Mutating a minibinder against an Anaerotruncus putative nitroreductase

The target is a putative nitroreductase TM1586 domain-containing protein from unclassified Anaerotruncus.

Target sequence: MTDLEAIERRVSRRAYRPEPLEPEQVQALELLARQCSRDAELNIRLVQDDPAAFRSLRRSYGMFSGVRHYFAMAGSSADLCLNEKVGYYGEKLVLEATKLGLGTCWVGGTFDRKRCAVQPAAGEELVCLIVAGKPATGEAAGKERLVYRLAHRSAKPVEQMYEAASQPPEWFLEGMWAVQKAPSGFNRQPVRFTWANGEATAQVPDYATHQSIDLGIAKLHFELAAERGQWGVGNGAAFRR

Starting minibinder: MSLREEIYDYYLRLQYENEDDGNSEETRRFKASADDLYRQFMRILDNKGLSEEEKMEEFQDAFERFLRQFNMTDWS

Predicted starting complex, target first:
């Protein structure tokens, strides 16, 4: 499965079979998590078999079932771009898990922080979790049917996601198709792209909120589809080919 | 299962599958919010002036407001 196929296939899943991950899946995901932690100066951990973080239905709003495994996304509380880096590198883990046949879901507030196996040290922040697991099938999958429909708003047309001073190049438009498929908070797709003066830039209205996670996710999707180039870190940063 | 039945089952999960102390103020606020969400969903479902697409948008808006009451963010 290619990166672009994983981007098309990925959908947030909330009902899981409460079964172990396969050894090959664990090996691939732990390797990638270590690489991402080094590259981003993050502390990413794959936590296996910890259902306690999702035990309270009130804290999960009845949205999750069968969750046992997740990435705990942590980093320095002094990092002004922490959330964006979590979004960018965390989405690498989401797409790898998708290639391995797992379902995923980004989780910001619908887990029990007090019961989570990962507790951040002083100077560290646990930003969010990324659930990963074998998707539920049959009747067990029915537990998420209503929540799935409630959470999956129609995507914005690509043309509404960017502003262009002149006709953008094809690689920019390929990037925007991938951005349209990115997960975002409440599926609101808040990332705004601009093509002007021969340069692509990307920003969110409120970088201090969860929107900075959305920005990082969108930047990764764009990079994978553009095939060449890298975003600068930060709100309003440019894409360099 | 019909959409009406799915909405009712979800409401029952929110009201009765709660592991927390049922007497806490947080739990009472949550259950009251779940009641309100259910009433909103039923008003939307029964609104003959809305297309199916319009109903789904209103369900999604109501659901988002419900989650935001408790500073929760959901990704899709």
């Amino acid at each position: 499965m290619t990166d672009l196929e994983a981007i098309e296939r990925r959908v947030s899943r909330r009902a899981y079979r409460p079964e172990p991950l396969e050894p090959e899946q664990v090996q691939a995901l732990e390797l990638l998590a270590r690489q991402c932690s080094r590259d981003a100066e993050l502390n990413i951990r794959l936590v296996q078999d910890d259902p306690a973080a999702f035990r309270s239905l009130r804290r999960s709003y009845g949205m999750f079932s069968g969750v046992r495994h997740y990435f705990a996304m942590a980093g320095s509380s002094a990092d002004l771009c922490l959330n964006e880096k979590v979004g960018y590198y965390g989405e690498k883990l989401v797409l790898e898990a998708t290639k391995l046949g797992l379902g995923t879901c980004w989780v910001g507030g619908t887990f029990d922080r007090k019961r989570c196996a990962v507790q951040p040290a002083a100077g560290e922040e646990l930003v969010c979790l990324i659930v990963a697991g074998k998707p539920a099938t049959g009747e067990a999958a029915g537990k998420e049917r209503l929540v799935y429909r409630l959470a999956h708003r129609s995507a914005k047309p690509v043309e509404q996601m960017y502003e262009a001073a002149s006709q953008p190049p094809e690689w920019f438009l390929e990037g925007m198709w991938a951005v349209q498929k990115a997960p975002s908070g409440f599926n609101r797709q808040p990332v705004r792209f601009t093509w002007a003066n021969g340069e692509a830039t990307a920003q969110v209205p409120d970088y201090a909120t969860h929107q900075s996670i959305d920005l990082g996710i969108a930047k990764l999707h764009f990079e994978l589809a553009a095939e060449r180039g890298q975003w600068g870190v930060g709100n309003g940063a440019a894409f360099r080919r | 299962m019909s959409l009406r039945e799915e909405i009712y089952d979800y409401y029952l999960r929110l009201q009765y599958e709660n592991e927390d102390d049922g007497n806490s103020e947080e739990t009472r606020r949550f259950k009251a919010s779940a009641d309100d969400l259910y009433r909103q969903f039923m008003r939307i479902l029964d609104n003959k002036g809305l297309s199916e697409e319009e109903k789904m948008e209103e369900f999604q808006d109501a659901f988002e407001r419900f989650l935001r009451q408790f500073n929760m963010t959901d990704w899709s």

Nothing here is measured in a lab: the structures and all effects on binding are a model's predictions.

The first candidate is E26K, in the binder's second helix, where Glu26 forms a salt bridge with the target's Arg58. The prediction for E26K is that binding stays put. Lysine only grazes Arg58, so that bridge seems dispensable, and the starting design stands.

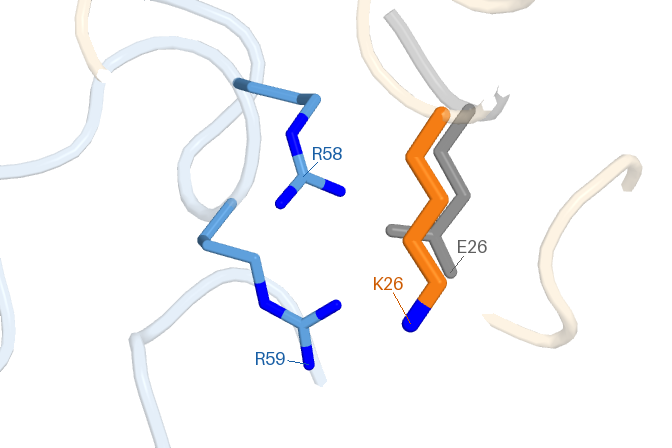
E26K beside target Arg58 and Arg59, with the old side chain in gray, the new one in orange and target residues in blue. Only one of the repeated predictions is pictured each time, with dashes for its possible hydrogen bonds; some don't hold up in repeat predictions, and the text doesn't count them.

Next is D61E, in the third helix. The binder's Asp61 pairs its charge with the target's Arg153 and Arg188. Against the target, the D61E variant is predicted to perform worse than the best design so far. Glutamate keeps both salt bridges, so the contacts don't explain the drop. Aspartate stays.

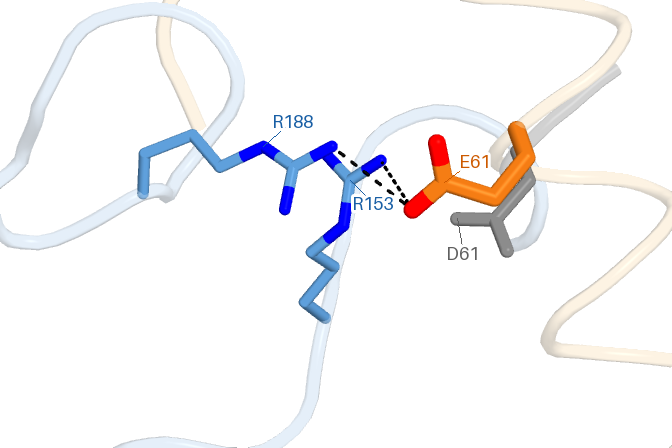
D61E with target Arg153 and Arg188.

Q60M changes the neighboring binder residue. Gln60 hydrogen bonds to the backbone of the target's Arg149 and His152 and rests against Leu150 and Arg153. This mutation deserves a look because it impairs predicted binding. Methionine touches the target from Ala151 to Arg153, plus Phe186, and its backbone bonds to that of Leu150. Its side chain cannot replace glutamine's hydrogen bonds, however, which is the likely cost. Gln60 is kept.

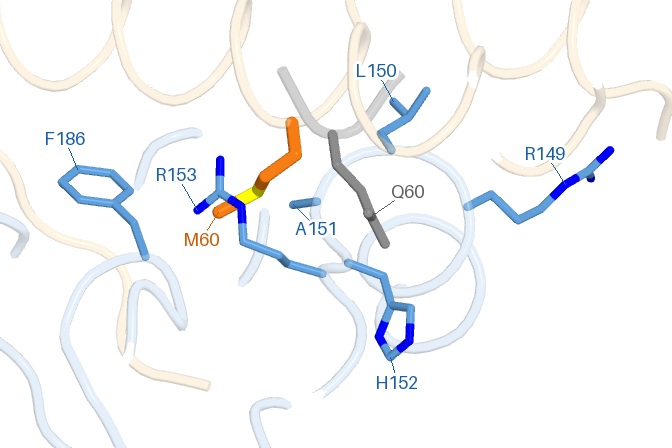
Q60M with target Arg149 through Arg153 and Phe186.

In the first helix, E6Q removes the charge from a glutamate that leans on the target's Leu146. Were the binder to take on E6Q, the expected result would be no real change in binding. Glutamine hardly reaches Leu146, suggesting that this contact adds little. The mutation is set aside.

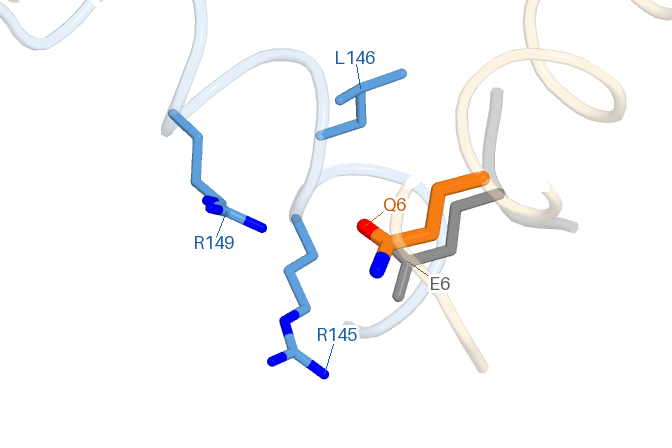
E6Q with target Arg145, Leu146 and Arg149.

E64Q makes the same swap in the third helix, where Glu64 forms salt bridges with the target's Arg153 and Arg188 and lies against Phe186. Judged against the best design so far, E64Q confers diminished binding in the model. Glutamine still hydrogen bonds to both arginines and adds a bond to the Phe186 backbone, but the binder's Asp61 loses its bridge to Arg188. Neutral hydrogen bonds probably fall short of charge pairing in so positive a patch, and Glu64 stays.

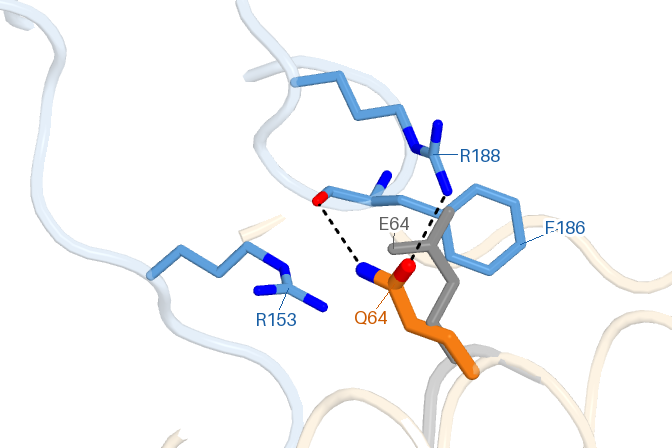
E64Q with target Arg153, Phe186 and Arg188.

W75Y moves to the binder's C-terminal tail. Trp75 nestles among the target's Trp106, Gly108, Pro183, Ser184, Gly185, His210 and Ile213, with hydrogen bonds to Asp214 and, through its own backbone, Arg14. With W75Y, predicted binding goes down. Tyrosine keeps those hydrogen bonds but loses touch with Gly108, His210 and Ile213. The smaller ring may fill the pocket less well with the tail as it stands, and tryptophan is retained.

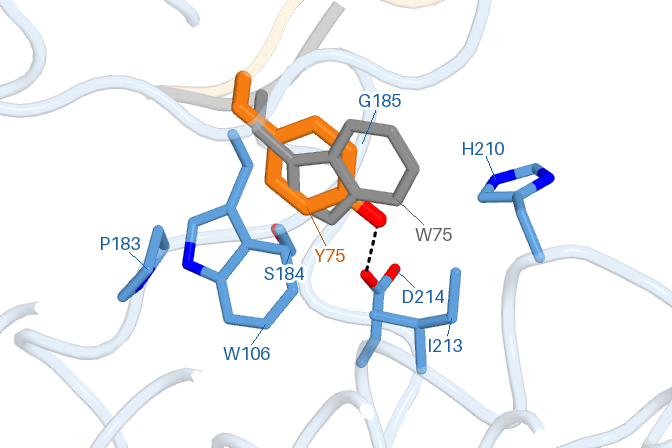
W75Y among target Trp106, Pro183, Ser184, Gly185, His210, Ile213 and Asp214.

E17M sits in the loop after the first helix, where the binder's Glu17 touches the target's Leu57. This variant performs on par with the best design so far in the prediction. Methionine lies against Arg58 instead, and the binder's Asp21 takes over from Asp20 in pairing with that arginine. The loop seems to have several comparable arrangements, and the mutation is not kept.

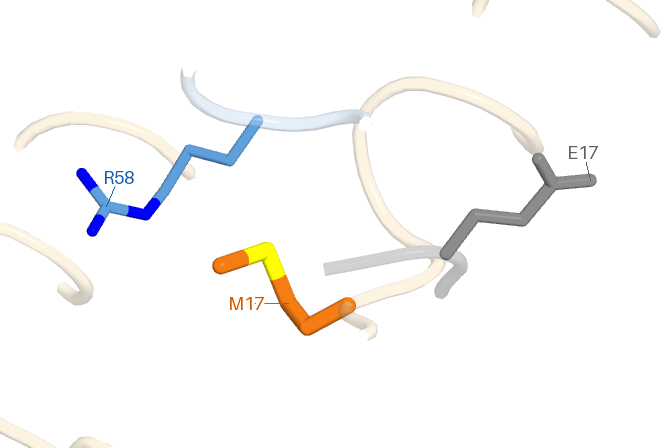
E17M near target Arg58, with the old binder laid onto the new pose.

R68K exchanges one positive side chain for another in the third helix, where Arg68 rests on the target's Phe186. What makes R68K interesting is that it doesn't move predicted binding. Lysine makes the same contact, presumably because either side chain can lay its carbon stem against the ring. The starting design remains the best so far.

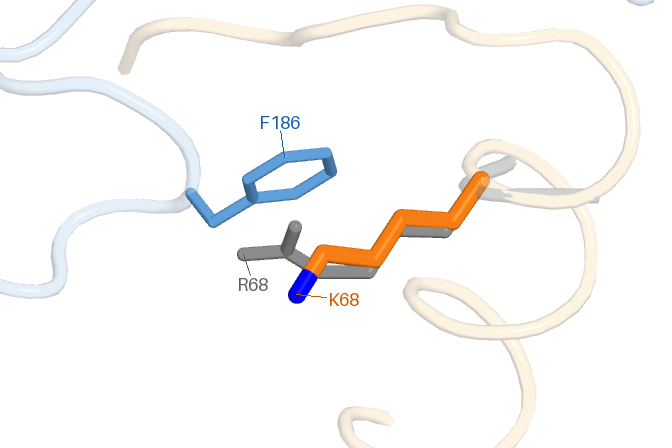
R68K against target Phe186.

One position earlier, L67W enlarges a binder leucine that touches the target's Tyr61 and Phe186. If the binder took on L67W, the modelled result would be a large loss of binding. Tryptophan contacts Met63, Ala151 and Phe186 but leaves Tyr61, while the binder's Gln60 loses its hold on Arg149 and Leu150. The ring is probably too bulky here and disturbs the helix's fit. Leucine stays.

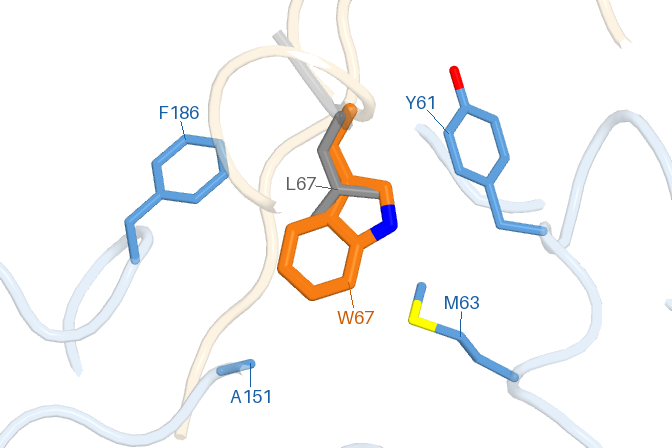
L67W with target Tyr61, Met63, Ala151 and Phe186.

E64F returns to the binder glutamate that bridges the target's Arg153 and Arg188. Compared with the best design so far, E64F gives greatly diminished predicted binding. Phenylalanine lies against Ala151, Arg153 and Phe186, but the salt bridges are gone, as is the one from the binder's Asp61 to Arg188. Together with E64Q, this suggests an order of preference: negative charge, then neutral hydrogen bonding, then a nonpolar ring. Glu64 is kept.

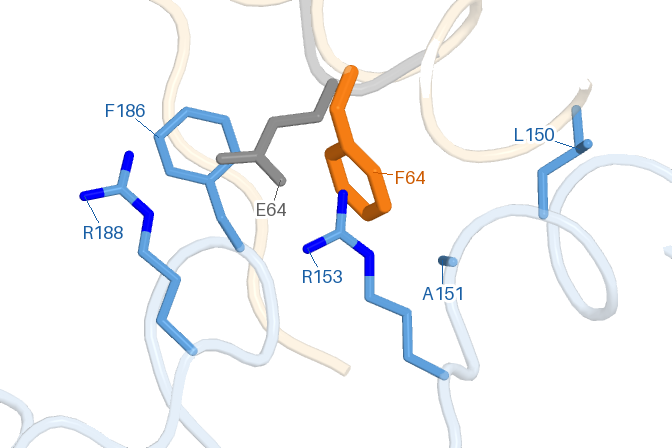
E64F with target Leu150, Ala151, Arg153, Phe186 and Arg188.

D74V is in the tail. The binder's Asp74 forms a salt bridge with the target's Arg14, touches Met63 and shares a backbone hydrogen bond with Phe186. For D74V, predicted binding goes up sharply. Valine gives up the salt bridge, keeps the backbone bond and tucks against Met63, Ala151 and Phe186, while the binder's Ser76 gains hydrogen bonds to the target's Ser184 backbone. Burying a charge among nonpolar groups is costly, and the bridge probably did not repay that cost. D74V is carried forward as the best design so far.

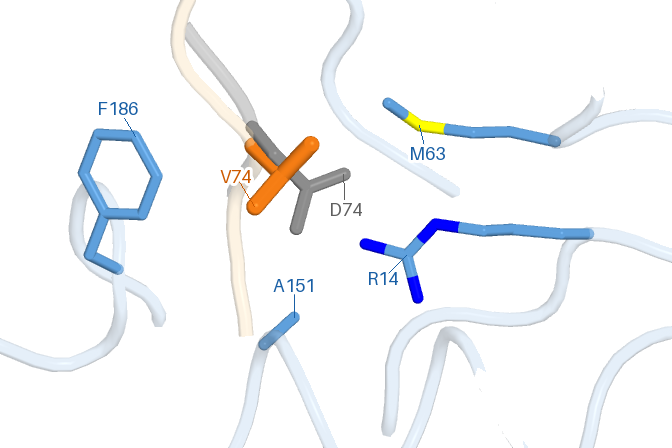
D74V with target Arg14, Met63, Ala151 and Phe186.

W75Y is now tried with Val74 next door. The binder's Trp75 occupies the same target pocket, bonding to Asp214 and, through its backbone, to Ser12 and Arg14. Against the target, this variant is predicted to perform about as well as the best design so far. Tyrosine again keeps the hydrogen bonds and loses Gly108, His210 and Ile213, so those losses alone cannot explain the earlier drop. Perhaps Val74 anchors the tail well enough to tolerate a smaller ring. Trp75 stays.

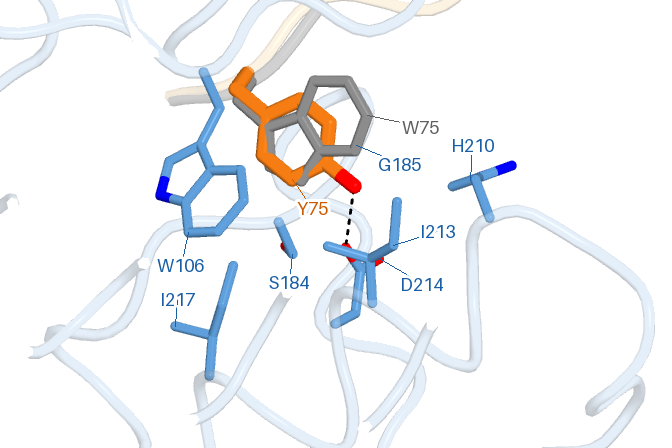
W75Y on the Val74 design, with target Trp106, Ser184, Gly185, His210, Ile213, Asp214 and Ile217.

Y10I changes the first helix. The binder's Tyr10 hydrogen bonds to the backbone of the target's Tyr61 and contacts Gly62, Leu146 and Val147. Y10I is instructive because it weakens modelled binding. Isoleucine keeps only Leu146 and Val147, and the binder's Phe30 and Phe66 also come away from Tyr61. Tyrosine's reach and hydroxyl likely help hold that target loop against the binder, so it is kept.

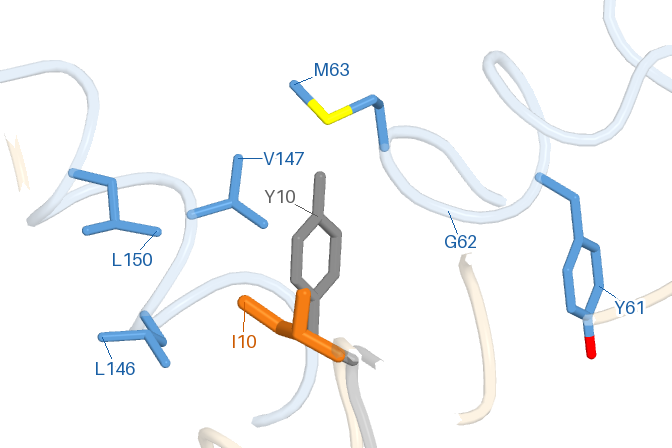
Y10I with target Tyr61, Gly62, Met63, Leu146, Val147 and Leu150.

A turn along the helix, R13I replaces an arginine that hydrogen bonds to the backbone of the target's Gly62 and Lys143. Were the binder to adopt R13I, we would expect essentially no change in binding. Isoleucine settles against Leu57 and Gly62, and that packing may offset the lost bonds. The mutation is not carried forward.

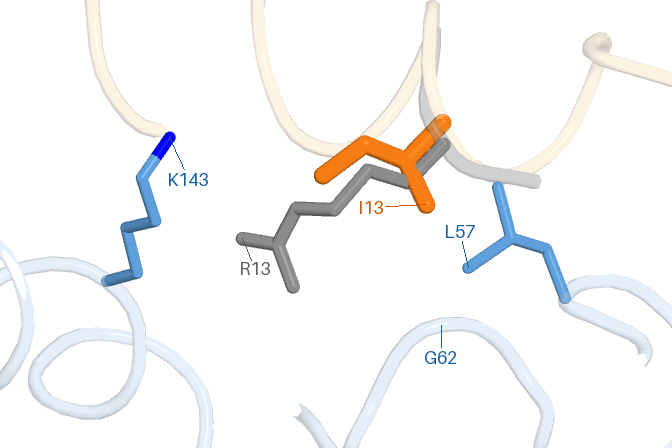
R13I with target Leu57, Gly62 and Lys143.

L14F alters the next binder residue, a leucine resting on the target's Tyr61. Set against the best design so far, L14F confers much weaker predicted binding. Phenylalanine still touches Tyr61, while the following binder loop shifts its contacts and Tyr16 leaves the target's Leu57. Crowding is plausible, though the contacts don't account for so large a drop. Leu14 stays.

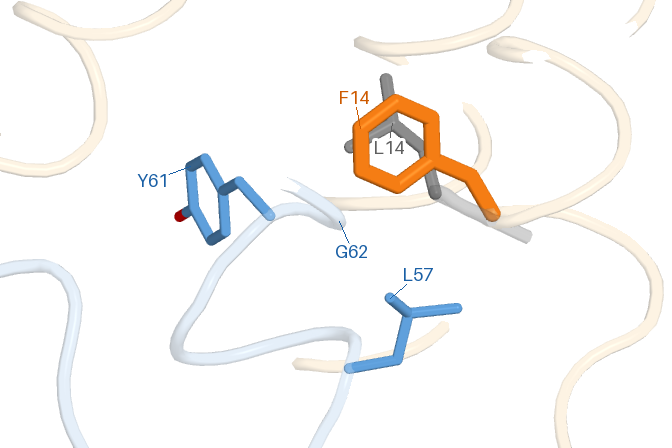
L14F with target Leu57, Tyr61 and Gly62.

T27V is in the second helix, where the binder's Thr27 lies against the target's Arg58 in the current design. With T27V, computed binding goes up. Valine keeps that contact, and the binder's Asn18 now touches the target's Ser56 and hydrogen bonds to the Leu57 backbone, although binder Asp20 comes close to the like-charged target Asp112. Replacing a hydroxyl with a methyl may suit the arginine's carbon stem or help the nearby loop settle. T27V joins D74V in the best design so far.

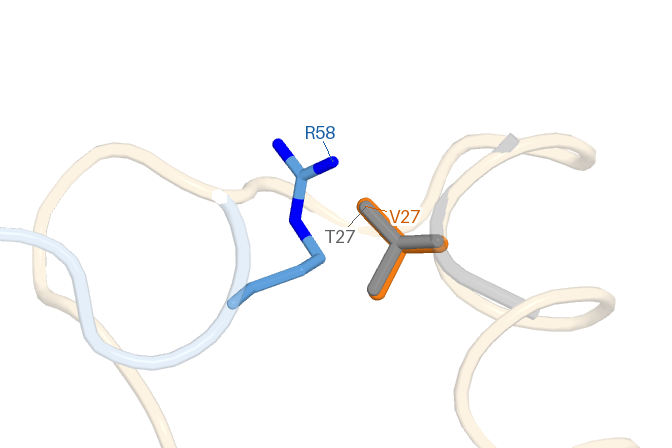
T27V against target Arg58.

R68L removes the charge from the binder arginine that rests on the target's Phe186. The R68L variant is expected to perform on par with the best design so far. Leucine touches the ring just as arginine and lysine do, so charge seems to matter little here. Arg68 is retained.

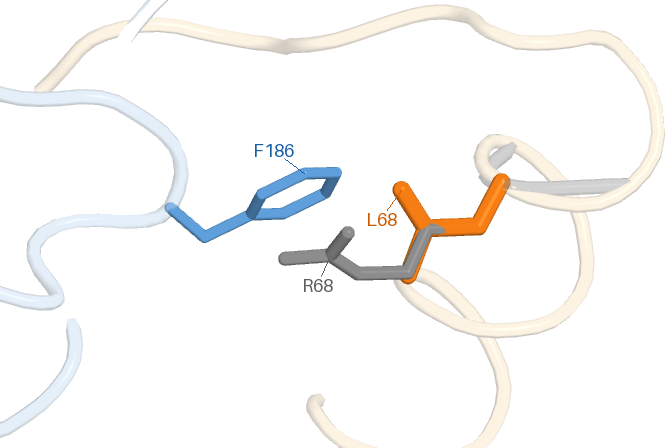
R68L against target Phe186.

The best design overall carries D74V and T27V, and is predicted to bind far better than the starting design.

Final sequence: MSLREEIYDYYLRLQYENEDDGNSEEVRRFKASADDLYRQFMRILDNKGLSEEEKMEEFQDAFERFLRQFNMTVWS

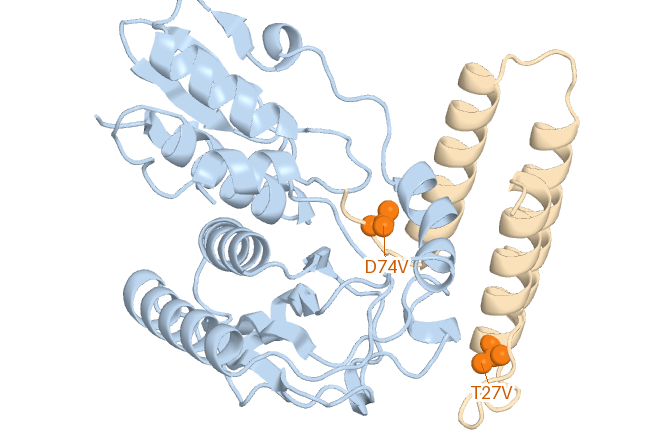
The final complex, with the target in pale blue, the binder in pale orange and the side chains that differ from the start as orange spheres.

So what does this target want? In the binder's tail, the predictions favor a small nonpolar side chain at 74, against the target's Met63, Ala151 and Phe186, even at the price of a salt bridge. They favor an aromatic at 75 that can hydrogen bond to the target's Asp214, with tryptophan the safer choice. Facing the target's Arg153 and Arg188, they favor acids, specifically Asp61 and Glu64, with the binder's Gln60 bonding to the target backbone nearby. Around the target's Tyr61, they favor Tyr10 and leucines at 14 and 67, and beside its Arg58, valine at 27.

Binder positions 6, 13, 17, 26 and 68 tolerate the changes tried. The predictions argue against putting large rings at 14 or 67, neutralizing 64, lengthening 61, or giving up the side-chain hydrogen bonds at 10 and 60.